The target is a UPF0033 domain-containing protein from Actinomycetota.

Target sequence: MATELDCRGKRCPLPIIELSKKIKESELGQEVLLLSDDPATAADLTAWARMTGNEFKVISTDNFLITKSN

Starting nanobody, numbered sequentially rather than by an antibody scheme: QVQLQESGGGLVQAGSSLRLACAATGSTDDIVKMGWYRQAPGKQRGMVAIIRINGRADYADSVKGRFTISRDNAKNTVYLQMNSLKPEDTATYYCHAGQFFITERGFGLEEYWGQGTQVTVSS

Predicted complex (target, then binder):
Amino acid sequence: MATELDCRGKRCPLPIIELSKKIKESELGQEVLLLSDDPATAADLTAWARMTGNEFKVISTDNFLITKSN
Amino acid sequence: QVQLQESGGGLVQAGSSLRLACAATGSTDDIVKMGWYRQAPGKQRGMVAIIRINGRADYADSVKGRFTISRDNAKNTVYLQMNSLKPEDTATYYCHAGQFFITERGFGLEEYWGQGTQVTVSS
Repeated sequence: MATELDCRGKRCPLPIIELSKKIKESELGQEVLLLSDDPATAADLTAWARMTGNEFKVISTDNFLITKSN
Repeated sequence: QVQLQESGGGLVQAGSSLRLACAATGSTDDIVKMGWYRQAPGKQRGMVAIIRINGRADYADSVKGRFTISRDNAKNTVYLQMNSLKPEDTATYYCHAGQFFITERGFGLEEYWGQGTQVTVSS
């Protein structure tokens, strides 16, 4: 069951910073649903996932599912 | 800051094995990957093996099937088992760690390097 993290209205990199803190507290395999309407979110998530070894998918506009894989 | 200390290098004959170790100390929270790079004289430093904290590993094609990287999560130590060594494996081997960081204005990956340990494989 995914935990929701609502960052709509926040500008990058703030949604990624908040996501990072949530993921640090999470167990391997846990999912976070990130809500973020900054147009740069997908690009920031791509870089973040590469750096940290975690995964994400775009579910729909402004909705991103992150899995703590690392 | 993270400090990396390598050990285990040496001079061996072709076909032999060596095991390298690298211990990470200091502010080791948020290390997301560790591994080994090597550099032979006149060459650029190249990736040998990288392991993530979840145990997934990546290898250079030239060492697949001969080298195995492993991690002791409790000690922040990685090992490189090098089997069937060849003269072309001769290089200085450097431990590497990537540490994820966040600030008020961004995020990134800080990279740390050991001093290197020499591996020499004679024919």

Nothing was tested at the bench, so all structures and effects on binding here are model predictions.

## Mutant 1: Gly108Pro

Gly108Pro, in the nanobody's CDR3, gave a large predicted loss. The glycine had only grazed Met51 on a target helix, and with proline the complex could not be modelled reliably. There was little direct contact to lose, so the likelier cause was the backbone: glycine reaches angles that proline's ring forbids, and this one sat between two interface residues, the nanobody's Phe107 and Leu109.

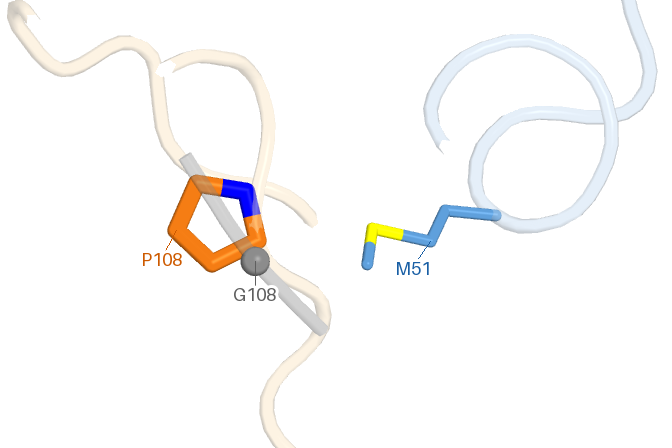
Gly108Pro laid onto the earlier design's pose near target Met51, with the old residue in gray, the new one in orange and the target's residues in blue. Dashes in these pictures mark polar contacts in a single prediction; the text goes by what most predictions agree on, which may be fewer bonds.

## Mutant 2: Phe100Asn

Predicted affinity fell sharply with Phe100Asn. This CDR3 phenylalanine had rested against the target's helical residues Ser20, Trp48 and Thr52, and the mutant had no trustworthy binding pose. Asparagine is small and polar, and probably could not replace a broad nonpolar ring beside a tryptophan.

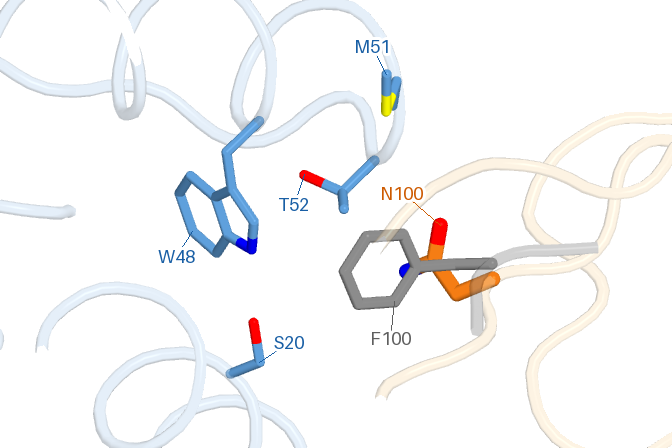
Phe100Asn laid onto the earlier design's pose, with target Ser20, Trp48, Met51 and Thr52.

## Mutant 3: Gly108Tyr

Gly108Tyr was expected to hurt binding. Despite its size, tyrosine only brushed target Met51, as glycine had, while contacts shifted elsewhere. The nanobody's Asp29 lost its salt bridge to target Lys24, Phe100 traded target Ser20 for Met51, Phe107 left target Pro13, and Asn54 picked up target Leu28. Together with the proline result, this suggested that the loop needed glycine's flexibility or small size here.

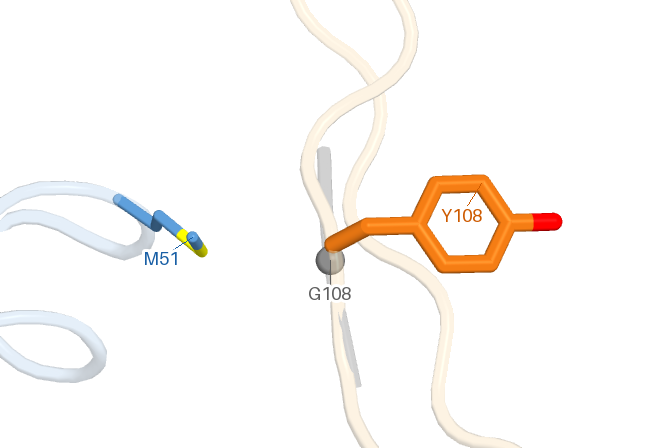
Gly108Tyr beside target Met51.

## Mutant 4: Asp29Tyr

The CDR1 swap Asp29Tyr was predicted to be deleterious. Aspartate had formed a salt bridge with Lys24 on a target helix, whereas the uncharged tyrosine found no lasting partner. The nanobody's Phe107 also slipped off target Pro13, and its Asn54 gained contact with target Leu28. The neighboring Asp30 still paired with the lysine, but apparently that was not enough to make Asp29 dispensable.

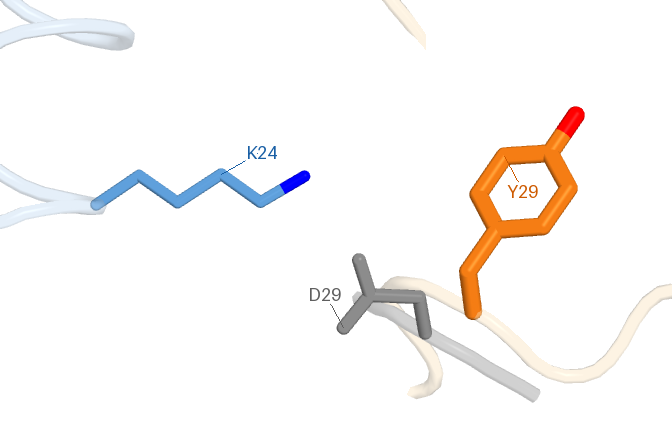
Asp29Tyr near target Lys24.

## Mutant 5: Phe100Val

Phe100Val brought a large predicted loss. The ring's packing against target Ser20, Trp48 and Thr52 gave way to a complex too uncertain to interpret. Valine is nonpolar, so the asparagine result was probably about more than polarity. A short, branched side chain likely lacked the reach to cover this patch.

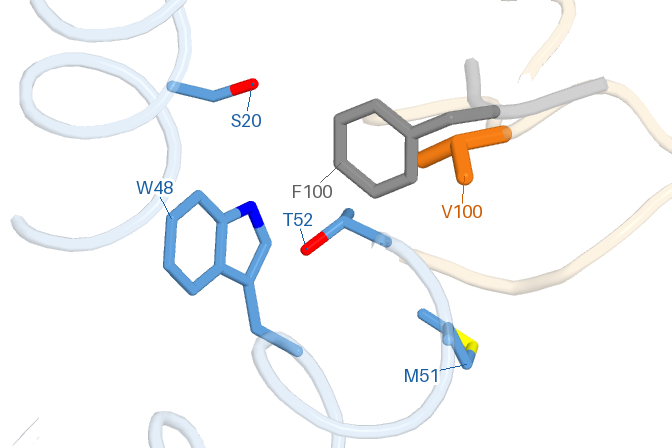
Phe100Val with target Ser20, Trp48, Met51 and Thr52.

## Mutant 6: Gly106Arg

Predicted affinity rose with Gly106Arg in CDR3, and this mutant became the best design so far. Arginine made only glancing contact with target Pro13 and Ile17, just like glycine, and the only other change was that the nanobody's Phe107 stopped packing against target Ala47. The contacts did not explain the gain. One possibility is that replacing a glycine made the loop less floppy next to Phe107.

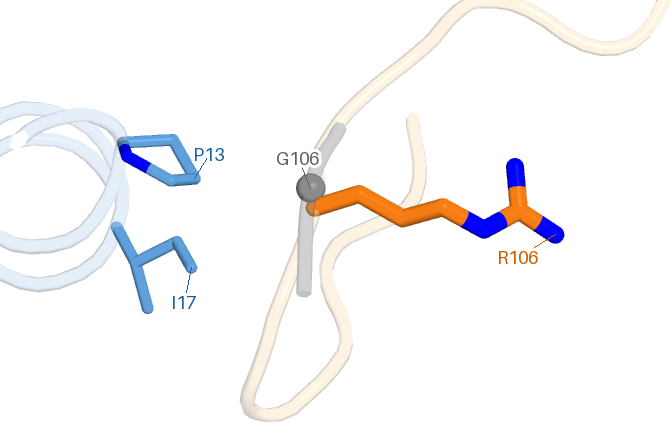
Gly106Arg near target Pro13 and Ile17.

## Mutant 7: Phe107His

Phe107His, made on the Arg106 design, was expected to hurt badly. The phenylalanine had nestled among target Pro13, Ile16, Asp44, Trp48 and Met51, a mostly nonpolar pocket built largely from helices. With histidine, no dependable pose emerged. Histidine is also flat and aromatic, but it is smaller, and its ring nitrogens are costly to bury without hydrogen-bond partners, which may be why it could not stand in.

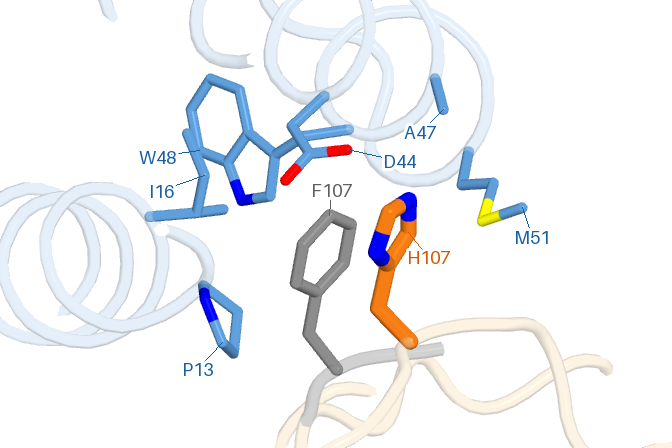
Phe107His among target Pro13, Ile16, Asp44, Ala47, Trp48 and Met51.

## Mutant 8: Ile53Arg

The CDR2 swap Ile53Arg gave a predicted gain and joined Arg106 in the best design so far. Isoleucine had lain against Asn70, the last residue of the target chain, and hydrogen-bonded to it through its own backbone. Arginine kept those interactions and added a hydrogen bond to the backbone of Asn70. It also came close to the like charge of target Lys68, normally a liability. The added bond, well suited to a long side chain tipped with donors, plausibly outweighed that repulsion.

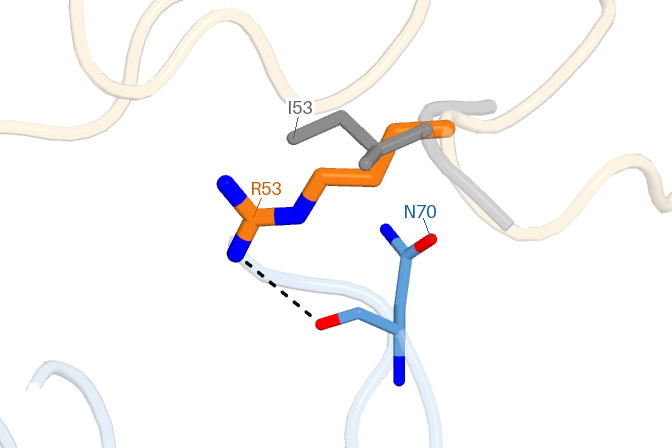
Ile53Arg beside target Asn70.

## Mutant 9: Phe100Leu

With Phe100Leu, predicted affinity dropped steeply. Leucine held on to target Thr52 but no longer packed against Ser20 or Trp48. Elsewhere, the nanobody's Phe107 lost target Asp44, and its Asp30 added packing against target Lys24. Since asparagine, valine and leucine all came with large predicted losses, the position seemed to need the breadth of the aromatic ring, beyond simple hydrophobicity.

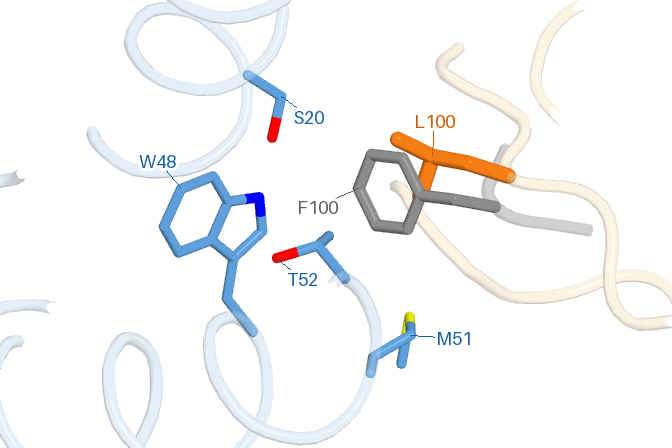
Phe100Leu with target Ser20, Trp48, Met51 and Thr52.

## Mutant 10: Thr103Trp

Thr103Trp in CDR3 was predicted to be deleterious. Threonine had sat at the fringe of target Ile17, and the much larger tryptophan got no better hold on it. Meanwhile the adjacent nanobody residue, Ile102, moved its packing from target Lys21 to Ile17. The extra bulk may have nudged the loop out of place while burying little new surface.

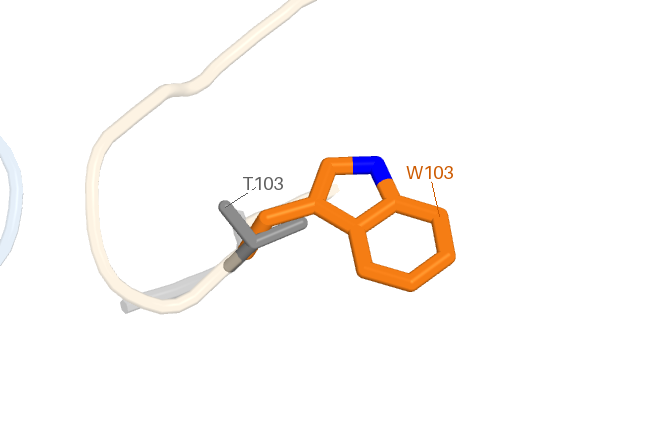
Thr103Trp, with no target residue close enough to be drawn.

## Mutant 11: Arg106Phe

Arg106Phe was predicted to be neutral, so arginine stayed. It had skimmed target Pro13 and Ile17, while phenylalanine skimmed only Ile17, and the nanobody's Phe100 added contact with target Met51. That such different side chains performed alike suggested that the earlier gain did not depend on positive charge. Having a side chain in place of glycine may have been what counted.

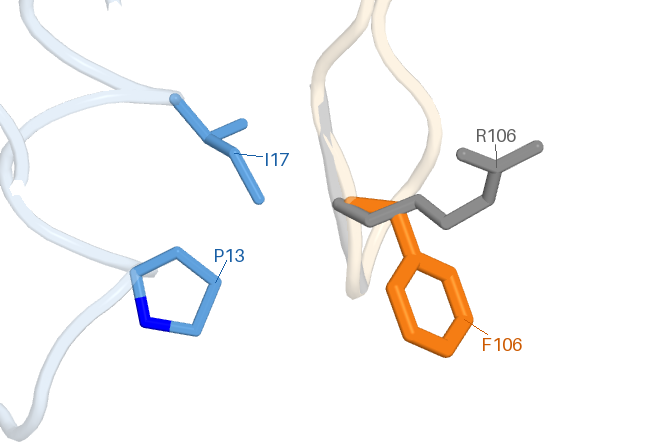
Arg106Phe near target Pro13 and Ile17.

## Mutant 12: Asn54Leu

A large predicted loss followed Asn54Leu in CDR2. The asparagine had hydrogen-bonded to the backbone of Ser69 in the target's tail. Leucine kept the packing and backbone hydrogen bond with target Asn70 and added contact with target Leu28, but the bond to Ser69 was gone. The two side chains are similar in size, so the missing polar amide was the likely cause, and extra nonpolar contact did not make up for it.

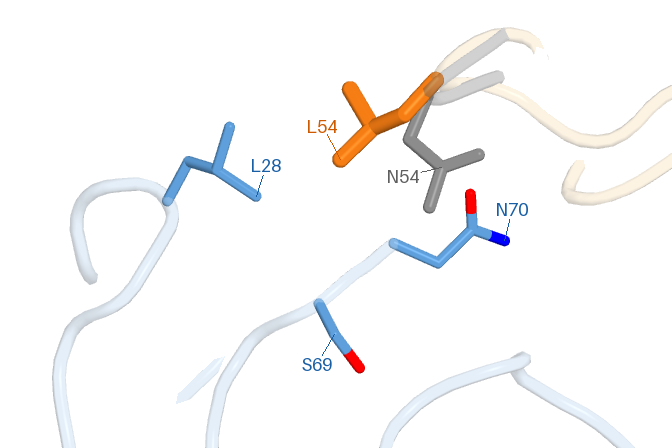
Asn54Leu with target Leu28, Ser69 and Asn70.

## Mutant 13: Phe107Met

Predicted affinity fell with Phe107Met, though less than with histidine. Methionine kept target Asp44, Trp48 and Met51 and added Ala47, but lost Pro13 and Ile16 on the other side of the pocket. The rest of CDR3 shifted too: Phe100 exchanged target Ser20 for Met51, and Ile102 moved from target Ser20 and Lys21 to Ile16 and Ile17. A long, flexible, nonpolar chain seemed able to fill only part of the ring's role.

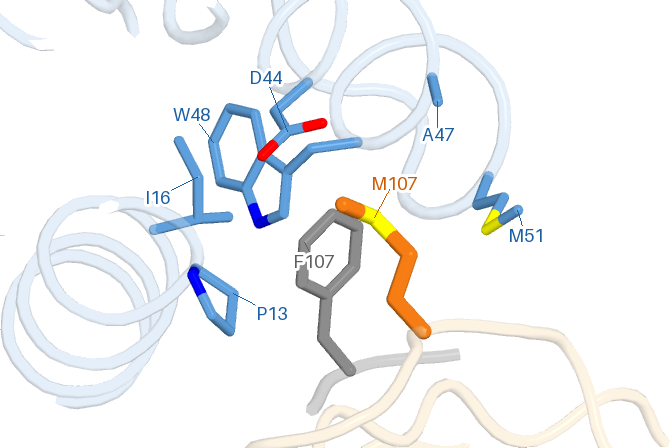
Phe107Met among target Pro13, Ile16, Asp44, Ala47, Trp48 and Met51.

## Mutant 14: Arg105Asp

Arg105Asp left predicted affinity essentially unchanged and was not kept. Both side chains made only marginal contact with target Pro13 and Ile17. A full charge reversal with so little effect suggested that this CDR3 side chain faced mostly solvent and had no important charged partner.

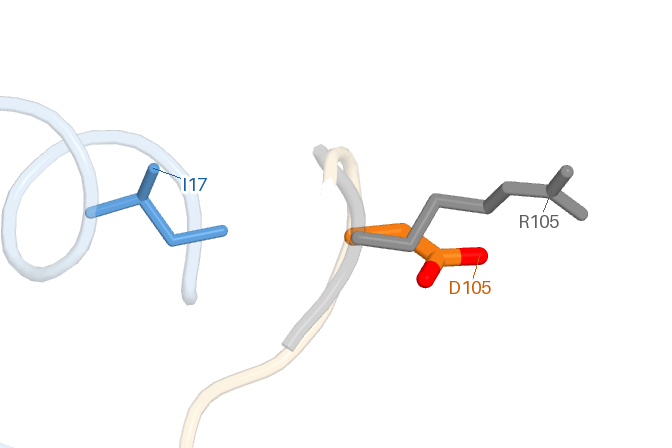
Arg105Asp near target Ile17.

## Mutant 15: Phe107Ser

Phe107Ser was predicted to be strongly deleterious. In place of the ring's extensive packing, serine managed only a faint touch on target Met51. The nanobody's Phe100 and Ile102 rearranged as they had with methionine, both leaving target Ser20. A small hydroxyl side chain presumably left the nonpolar pocket underfilled, and the shifted neighbors could not compensate.

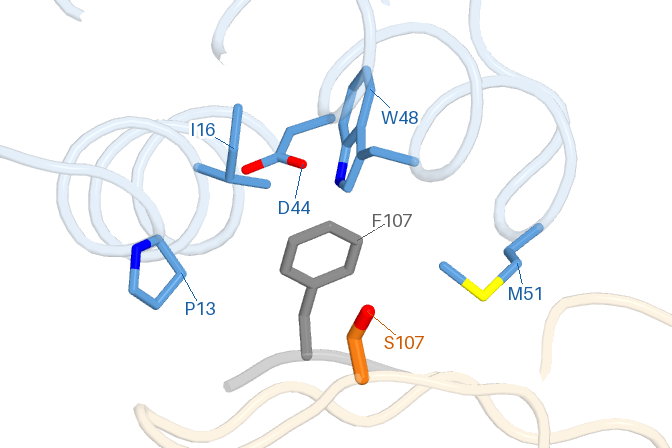
Phe107Ser with target Pro13, Ile16, Asp44, Trp48 and Met51.

## Mutant 16: Phe107Leu

Phe107Leu produced a large predicted loss. Leucine packed against target Ala47, Trp48 and Met51 but lost Pro13, Ile16 and Asp44, and the nanobody's Phe100 and Ile102 showed the same shift again. Methionine's greater reach, which preserved the contact with target Asp44, may explain its milder penalty. Of the side chains tried, only phenylalanine was seen to span the pocket.

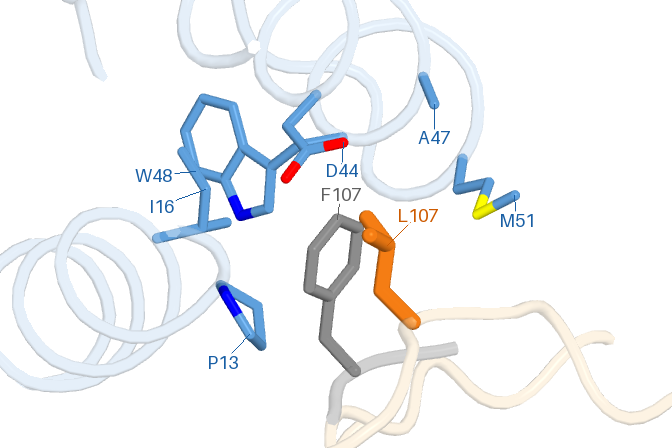
Phe107Leu among target Pro13, Ile16, Asp44, Ala47, Trp48 and Met51.

## Mutant 17: Arg56Lys

The CDR2 swap Arg56Lys was expected to make no real difference, and arginine was retained. It had only just reached Glu55 on a target strand, and lysine made no persistent target contact. The opposite charges had not formed a steady salt bridge, so there was probably little to lose. Because lysine is also positive, this swap did not test whether the charge itself mattered.

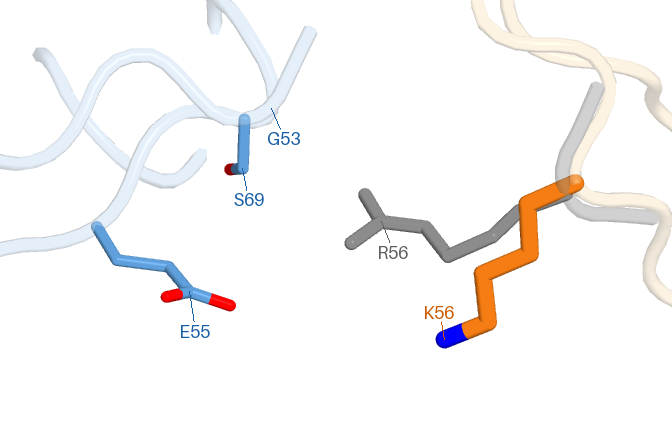
Arg56Lys near target Gly53, Glu55 and Ser69.

## Mutant 18: Glu104Ser

Glu104Ser in CDR3 was predicted to be neutral and was not carried forward. Glutamate and serine both lay at the edge of target Leu14 and Ile17. Those nonpolar residues offer a carboxylate no partner, which fitted the finding that its charge and length could be removed at no evident cost.

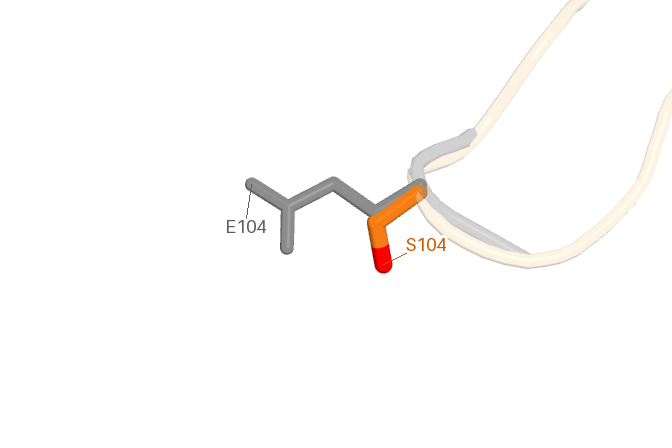
Glu104Ser, with no target residue near enough to be drawn.

## Mutant 19: Arg105Pro

Arg105Pro was expected to hurt binding severely. Proline grazed target Pro13 and Ile17 as arginine had, along with Leu14, while the nanobody's Ile102 moved from target Lys21 to Ile17. Aspartate had been tolerated here, so losing arginine's charge was an unlikely cause. More probably, proline's constrained backbone and missing amide hydrogen distorted the loop.

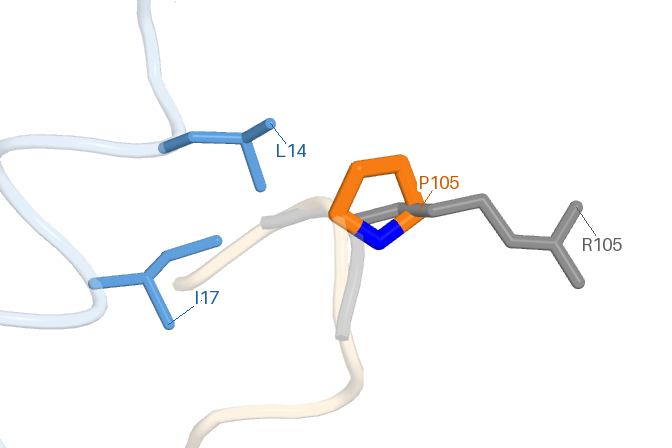
Arg105Pro near target Leu14 and Ile17.

## The best design and what the target wants

The best design overall was Ile53Arg+Gly106Arg, which had a confidently modelled interface and a large predicted gain over the starting nanobody.

Final sequence: QVQLQESGGGLVQAGSSLRLACAATGSTDDIVKMGWYRQAPGKQRGMVAIIRRNGRADYADSVKGRFTISRDNAKNTVYLQMNSLKPEDTATYYCHAGQFFITERRFGLEEYWGQGTQVTVSS

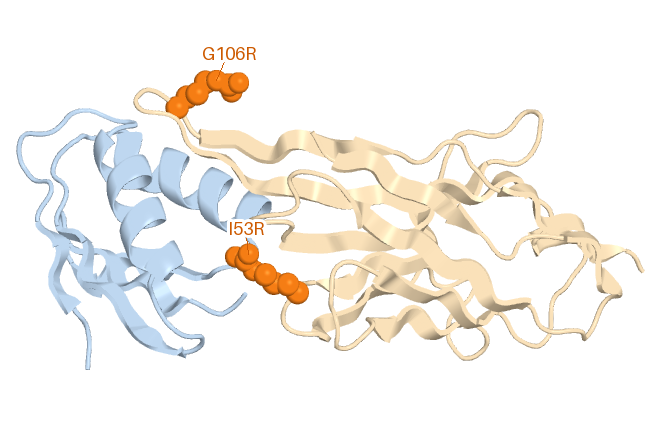
The whole final complex, with the target in pale blue, the nanobody in pale orange and the side chains that differ from the start as orange spheres.

Above all, the predictions favored keeping both CDR3 phenylalanines against the target's helices. The nanobody's Phe100 covered target Ser20, Trp48 and Thr52, and its Phe107 filled the pocket formed by target Pro13, Ile16, Asp44, Trp48 and Met51. Every polar or aliphatic replacement was predicted to hurt, as was histidine at 107. The nanobody's Ile102 and Leu109 extended this packing, although neither was swapped.

Away from that patch, the predictions favored specific polar partners. In CDR1, Asp29 and Asp30 paired with target Lys24, and replacing Asp29 with tyrosine was a predicted loss. In CDR2, Arg53 and Asn54 hydrogen-bonded to the backbone of the target's tail at Asn70 and Ser69, respectively. Both positions were predicted to do better with these hydrogen-bonding side chains than with the aliphatic alternatives.

Within the rest of CDR3, the predictions favored glycine at 108 and a side chain at 106, where arginine and phenylalanine served about equally. Serine at 104 and aspartate at 105 were tolerated, as was lysine at 56 in CDR2. The swaps to avoid were proline at 105 or 108 and a bulky aromatic at 103 or 108. Those positions made little contact with the target themselves, but probably shaped the loop that held the two phenylalanines in place.